# Fitting a minibinder to an Actinomadura anti-sigma factor antagonist

The surface this binder covers lies mostly near the C-terminus of its target, an anti-sigma factor antagonist from Actinomadura. It runs from the end of a helix along a largely hydrophobic loop, and takes in a tryptophan and a glutamate on nearby strands.

Target sequence: MAVMPDASSSGPNLGVDVEQSGPWLTAQLHGELDWATVSTLLERVGPLIAQEVPPQIALDLSGVTFSDSSGINAFIRLWKHASAAGGELVLLRPRPRMAELLTRTGVDRHILVLTMLPV

Starting binder sequence: SPNYTADEVHSRLFELMKKDEEIPLEELKRIARELLEAFLKIAEKESEEDAEKVRELIEELEKAKTPEEVLKVMLELKKIVDKYLPQ

Modelled complex:
């Protein structure tokens, strides 16, 4: 059996790497968002929202190859949490299929979708 | 500048900021200036504190040399505008 490197503490099909970029804590997501991986996203990002005052959180979607409604609902939950704490959550650089999903679901009318972080 | 409501300023800011395409800097600044000026009219009637913050953002916008700097100004405006919206 081949040994596959695991660059994150996330589940099998989703990696989450966090870095600070100016005032933003950016969670760089890699892989797939679905019912099996969405808890990894929530567990990694939820505490970041709680520790920042006010939270400025970016979810970098450039490595996300697939998402279903579970992933979309997770974005909404995290966004509501950051907003309630007086902060902001933005989505960065969705791939074309993800961008289409965000438009079809109407999420991009409520959550900012950006190609670059405000500085 | 048009006489926008706070909700219209918010919607137009949101649409401008949500684009995943690059907008030329001059066009971005022109649209952002229009929105700042439109909201300034609202803020001057409602809160001198907010009006002064918006005037400072207009000055920041004039100095902005990158799209990221303009986006920062727009995000700061959005935070103020959000206070004027129903929940």

The binder has 87 residues and meets the target through helices 1 and 4. Every structure and effect described here comes from computational prediction, with nothing measured. Each variant makes one or more substitutions in the running best, which is initially the starting binder.

## 1. Binder position 75

Does tyrosine in place of Leu75 make this a weaker binder?

Result: No, it is predicted to be much stronger. On helix 4, leucine rests against target Trp24, Glu88 and Pro118. Tyrosine keeps these partners and also reaches Leu112, so its larger ring plausibly fills the site better. Elsewhere, binder Lys18 gains contact with target Val113, while binder Glu68 lets go of target Val119. This variant becomes the running best.

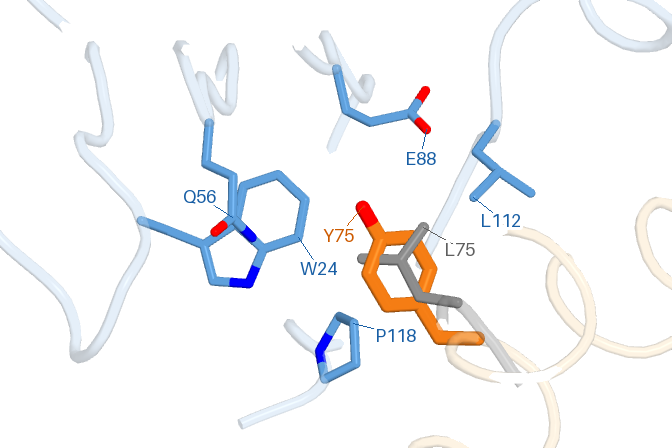
Tyrosine (new, orange) in place of Leu75 (old, gray), with target Trp24, Glu88, Leu112 and Pro118 in blue. Each close-up shows one of several predicted models, with close polar atoms joined by dashes; the text goes by what most predictions agree on, which may be fewer bonds.

## 2. Binder position 18

Is phenylalanine in place of Lys18 harmful or helpful?

Result: Very harmful, by prediction. This helix 1 lysine forms a salt bridge with target Asp108 and lies against Val113. Phenylalanine cannot pair with a charge, which may matter, but the variant has no reliable bound structure to show the cause. Lysine stays.

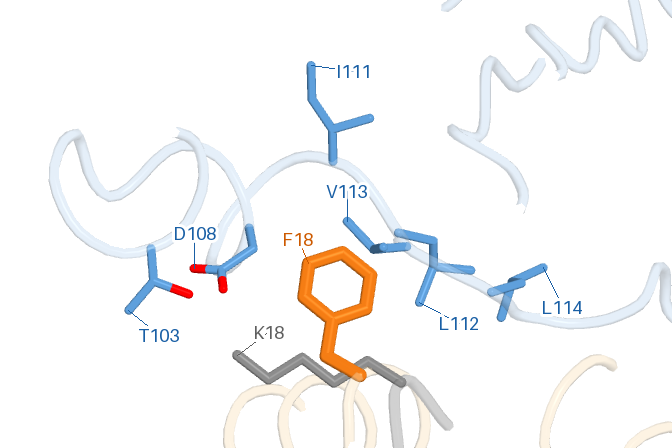
Phenylalanine in place of Lys18, overlaid on the earlier pose near target Asp108 and Val113.

## 3. Binder positions 17, 72 and 82

Which way does affinity shift with leucine in place of Met17, valine in place of Lys72 and arginine in place of Asp82?

Result: Downward; predicted affinity drops steeply. In the running best, Met17 touches target Leu112, Lys72 touches target Val119, and Asp82 sits near the similarly charged target Glu88. Arginine might seem a remedy for that repulsion, but the variant cannot be placed with confidence, and no substitution can be blamed individually. None is kept.

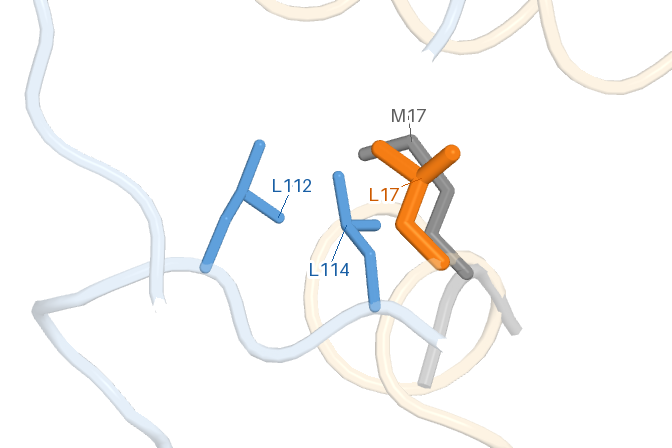
Leucine in place of Met17, overlaid on the earlier pose beside target Leu112 and Leu114.

## 4. Binder position 21

Could serine in place of Glu21 strengthen binding?

Result: Yes, binding is expected to improve. The glutamate on helix 1 has no consistent partner, whereas serine hydrogen-bonds to target Thr115. A short hydroxyl side chain seems to reach the threonine more readily in this design. Ser21 joins the running best.

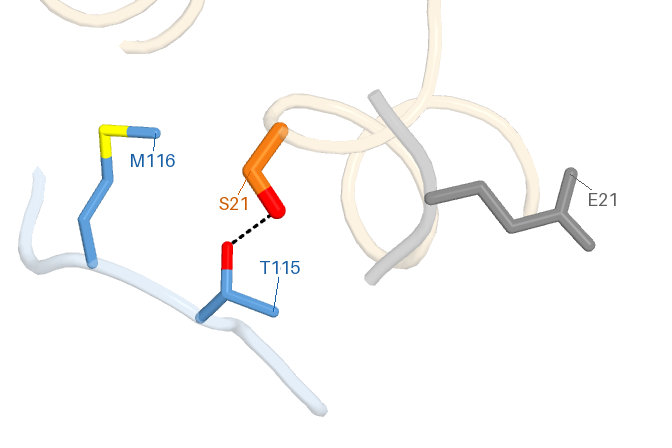
Serine in place of Glu21 near target Thr115 and Met116, with the old binder overlaid on the new pose.

## 5. Binder positions 14 and 68

Would histidine in place of Phe14, with glutamine in place of Glu68, weaken the binder?

Result: No, the pair strengthens predicted binding. On helix 1, histidine retains phenylalanine's contacts with target His110, Ile111 and Leu112, and trades contact with Arg109 for a hydrogen bond to the Asp108 backbone. On helix 4, glutamine stays against target Met116 and adds a hydrogen bond to the Leu117 backbone.

Binder Met17 also gains target Leu114, while binder Ser21 loses its hydrogen bond. Both substitutions are carried forward, and the credit cannot be divided between them.

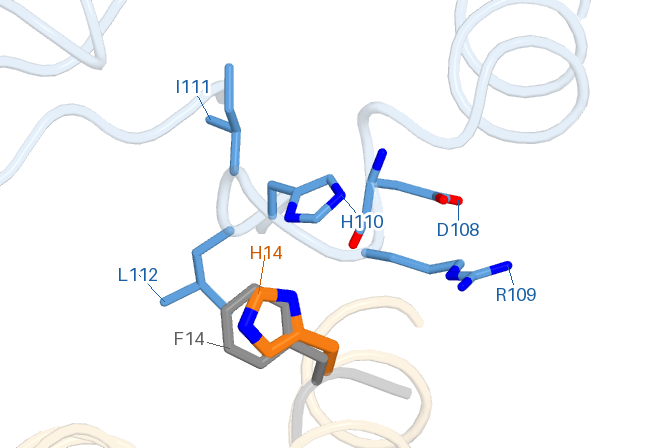
Histidine in place of Phe14, with target residues Asp108 through Leu112.

## 6. Binder positions 17, 18 and 71

Does it hurt or help to put lysine in place of Met17, phenylalanine in place of Lys18 and aspartate in place of Leu71?

Result: It hurts badly in the prediction, and no dependable complex emerges. Met17 normally covers target Leu112 and Leu114, and Leu71 covers target Met116 and Pro118. Burying charges there is probably costly, and the salt bridge from Lys18 is removed as well. The running best stands.

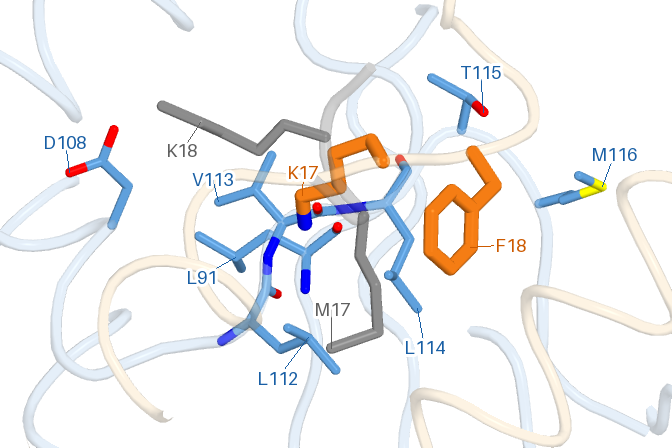
Lysine in place of Met17 and phenylalanine in place of Lys18, overlaid on the earlier pose near target Asp108, Leu112 and Leu114.

## 7. Binder position 75

In which direction does leucine in place of Tyr75 move affinity?

Result: Downward; computed affinity falls. Leucine still meets target Trp24, Glu88 and Pro118 but falls short of Leu112, and binder Gln68 loses its bond to target Leu117. Binder Asp20 gains hydrogen bonds to the backbone of target Thr115 and Met116, apparently without making up the difference. Tyrosine is retained.

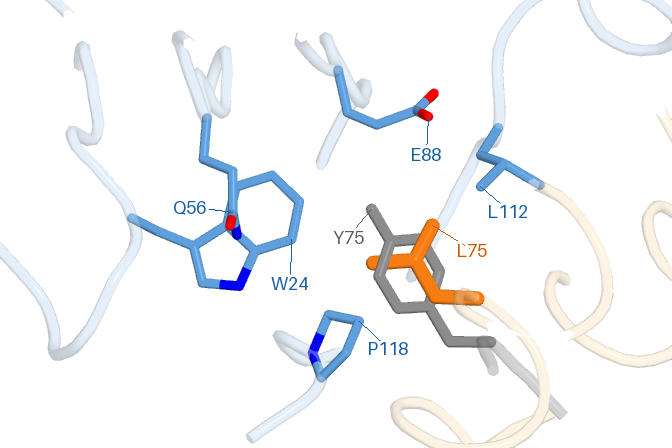
Leucine in place of Tyr75, among target Trp24, Glu88, Leu112 and Pro118.

## 8. Binder position 68

Could valine in place of Gln68 tighten the interaction?

Result: No, it is predicted to loosen it greatly. Valine preserves the contact with target Met116, but its side chain cannot hydrogen-bond to the Leu117 backbone. The position may prefer a longer, polar residue, and valine's branching also suits helices poorly. Glutamine stays.

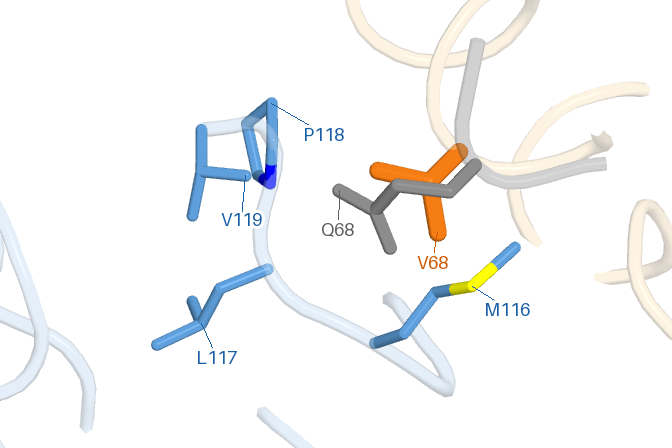
Valine in place of Gln68, beside target residues Met116 through Val119.

## 9. Binder position 75

Is the binder weaker with valine in place of Tyr75?

Result: Yes, far weaker as modelled. Valine touches target Leu112 but leaves Trp24, Glu88 and Pro118, suggesting that it is too short to span the site. The salt bridge from binder Lys78 to target Glu88 goes too, as does the bond from binder Gln68 to target Leu117. Despite new contacts along the target loop, the variant is set aside.

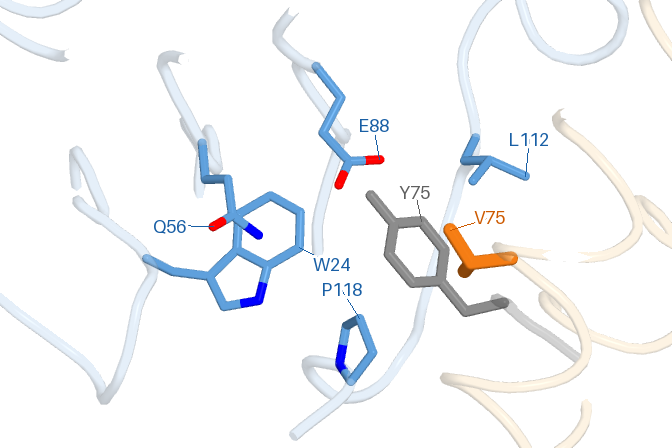
Valine in place of Tyr75, with target Trp24, Glu88, Leu112 and Pro118.

## 10. Binder positions 14, 20 and 75

Taken together, are phenylalanine in place of His14, alanine in place of Asp20 and leucine in place of Tyr75 harmful or helpful?

Result: Helpful, according to the prediction. Phenylalanine exchanges the bond to target Asp108 for contact with Arg109. Alanine, on helix 1, gives up aspartate's hydrogen bond to target Thr115 and only grazes Met116. Leucine again loses target Leu112.

Around them, binder Ser21 regains target Thr115, binder Pro67 meets target Met116, and binder Gln68 swaps its bond to target Leu117 for a backbone-to-backbone bond with Val119. Since leucine alone is unfavorable in variant 7, one or both companions presumably offset or alter its effect. All three enter the running best.

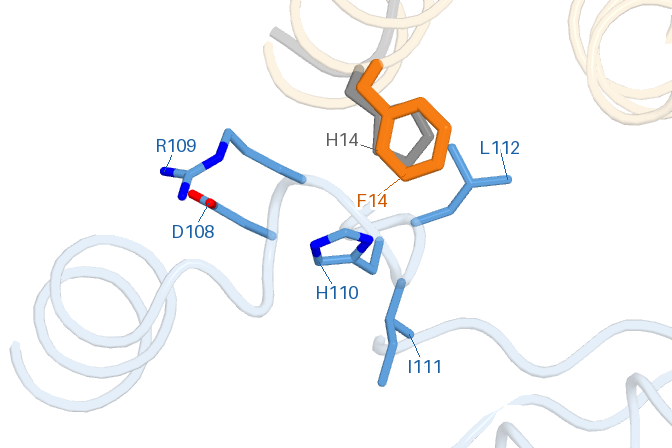
Phenylalanine in place of His14, with target residues Asp108 through Leu112.

## 11. Binder positions 67, 68 and 72

Where does affinity go with tryptophan in place of Pro67, leucine in place of Gln68 and tryptophan in place of Lys72?

Result: Sharply down, by prediction. The original helix 4 residues together hold target Met116, Pro118 and Val119. Two bulky rings could crowd this tail, but the variant's placement is too uncertain to confirm that or to separate the substitutions. None is adopted.

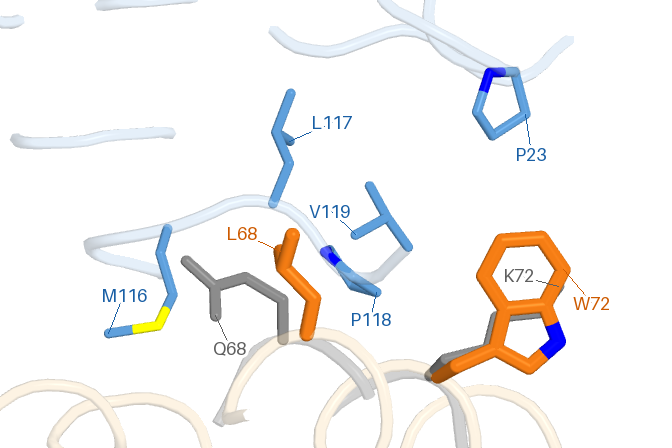
Leucine in place of Gln68 and tryptophan in place of Lys72, overlaid on the earlier pose near target Met116 through Val119.

## 12. Binder position 10

Might lysine in place of His10 boost binding?

Result: No, predicted binding stays about level. Either side chain on helix 1 merely brushes target Arg109, so the added charge probably lies too far out to matter. Histidine remains.

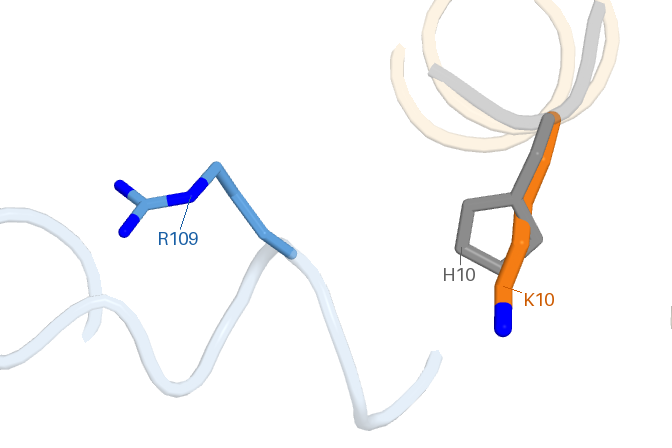
Lysine in place of His10, near target Arg109.

## 13. Binder position 75

Does arginine in place of Leu75 weaken binding?

Result: Yes, the predicted loss is large. Arginine keeps contact with target Trp24, Glu88 and Pro118 and forms a salt bridge with Glu88. However, binder Lys78 loses its own bridge to that glutamate, and binder Lys72 loses target Pro118. The new charge pair seems only to replace an existing one while putting charge in a largely nonpolar site. Leucine stays.

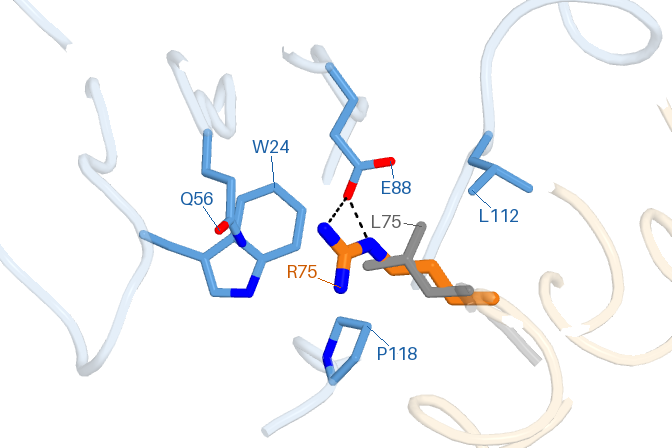
Arginine in place of Leu75, among target Trp24, Glu88 and Pro118.

## 14. Binder position 69

Is glutamine in place of Glu69 a hindrance or a help?

Result: Neither, as far as the prediction shows. This helix 4 glutamate only skims target Val119, and glutamine has no lasting contact, so little seems to depend on the charge. The running best is unchanged.

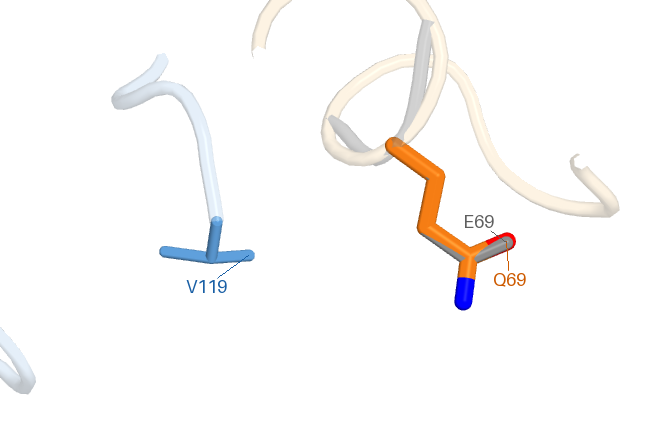
Glutamine in place of Glu69, near target Val119.

## 15. Binder position 10

Which way does tyrosine in place of His10 push affinity?

Result: Neither way; expected affinity is about the same. The larger ring makes only glancing contact with target Arg109, as histidine and lysine do, which fits a position on the rim of the interface. It is not carried forward.

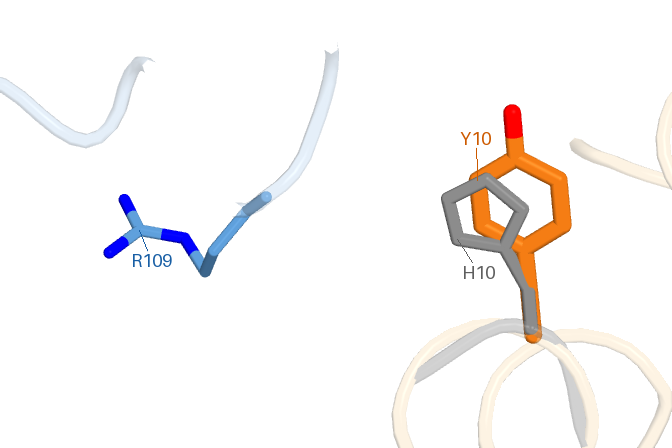
Tyrosine in place of His10, near target Arg109.

## 16. Binder position 68

Could glutamate in place of Gln68 improve binding?

Result: No, modelled binding holds roughly steady. Both residues lie against target Met116 and Val119 and bond to Val119 backbone to backbone. That bond needs no side-chain amide, which may explain why these similarly shaped residues are interchangeable here. Glutamine is kept.

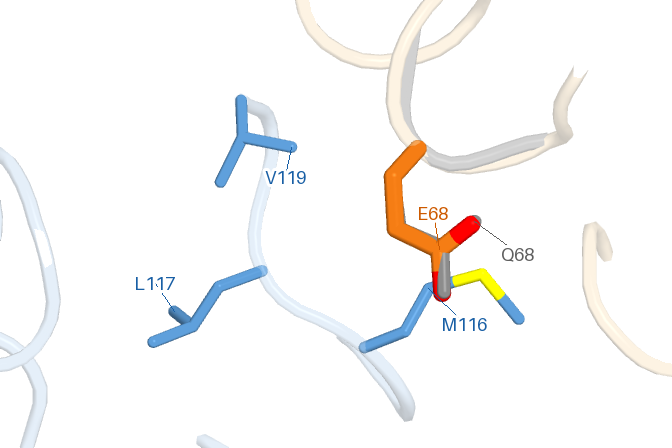
Glutamate in place of Gln68, with target Met116, Leu117 and Val119.

## 17. Binder position 18

Would tryptophan in place of Lys18 give a weaker binder?

Result: Not weaker, just about equivalent in the prediction. The salt bridge disappears, but tryptophan lies against target Asp108 and Val113 and extends to Ala99. Broader packing may repay the lost charge pair, so the bridge alone is an incomplete explanation for phenylalanine's poor showing in the earlier design. Lysine remains.

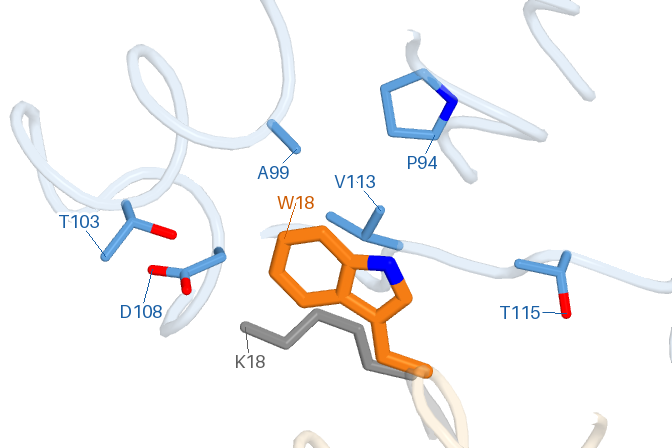
Tryptophan in place of Lys18, with target Ala99, Asp108 and Val113.

## 18. Binder positions 21, 43 and 68

Is it harmful or helpful to combine glutamate in place of Ser21, valine in place of Ala43 and glutamate in place of Gln68?

Result: Neither; computed binding is much the same. Glu21 now hydrogen-bonds to target Thr115 and touches Met116, so serine is not the only way to make that bond. Position 43, on helix 2, has no regular target contact with either residue, and Glu68 preserves glutamine's contacts. The running best stands.

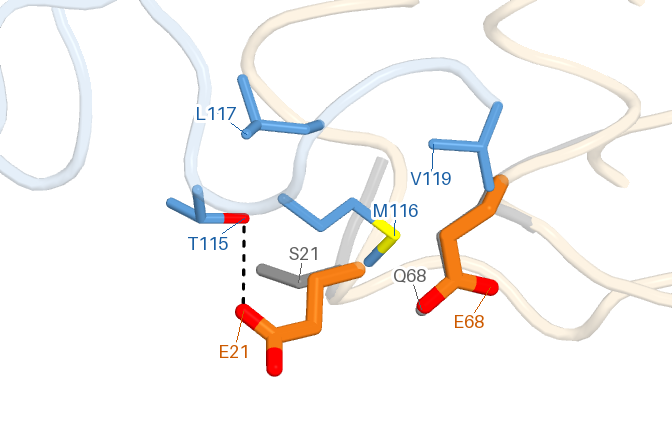
Glutamate in place of both Gln68 and Ser21, with target Thr115, Met116 and Val119.

## 19. Binder positions 18 and 68

How does affinity move with histidine in place of Lys18 and methionine in place of Gln68?

Result: Downward, with a large predicted drop. Histidine bonds to the backbone of target Val113 but lacks the bridge to Asp108. Methionine meets target Pro118 instead of Met116 and Val119, and the backbone bond to Val119 is lost. Binder Ser21, Pro67 and Lys72 also lose contacts, suggesting a wider loosening that cannot be assigned to either substitution. Neither is kept.

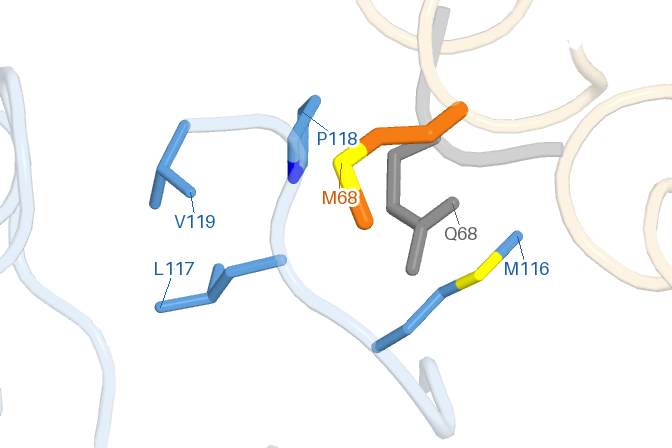
Methionine in place of Gln68, beside target residues Met116 through Val119.

## The overall best

Variant 10 ranks highest and is predicted to bind much better than the starting design. It differs from the start only at Ala20, Ser21 and Gln68, since positions 14 and 75 return to their original residues.

Final binder sequence: SPNYTADEVHSRLFELMKKASEIPLEELKRIARELLEAFLKIAEKESEEDAEKVRELIEELEKAKTPQEVLKVMLELKKIVDKYLPQ

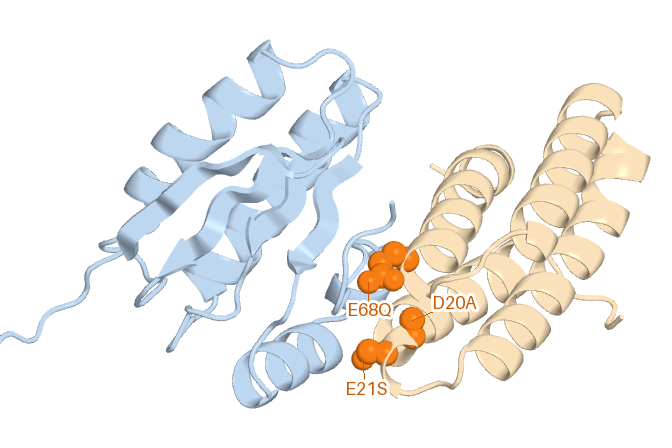
The whole final complex, with the target pale blue, the binder pale orange and side chains that differ from the start as orange spheres.

## What this target wants from a binder

On binder helix 1, the predictions favor a ring at position 14 against target His110 through Leu112, with hydrophobic Met17 covering target Leu112 and Leu114. Position 18 suits lysine paired with target Asp108 and also tolerates tryptophan. A hydrogen-bonding residue at 21 can engage target Thr115, and the best design has a small alanine beside it, though that substitution is never tested alone.

On binder helix 4, they favor glutamine or glutamate at 68, with Pro67, Leu71 and Lys72 helping to hold the target's tail. Position 75 calls for a sizeable uncharged side chain spanning target Trp24, Glu88 and Pro118. Tyrosine beats leucine in both direct comparisons, although the best design carries leucine. Binder Lys78 supplies the charge partner for target Glu88, while the substitutions tried at binder positions 10 and 69 change little.

The predictions argue against phenylalanine at binder position 18, valine at 68 or 75, and arginine at 75. Charges at 17 and 71, bulky rings at 67 and 72, and leucine or methionine at 68 also warrant caution, though that evidence comes only from combined substitutions.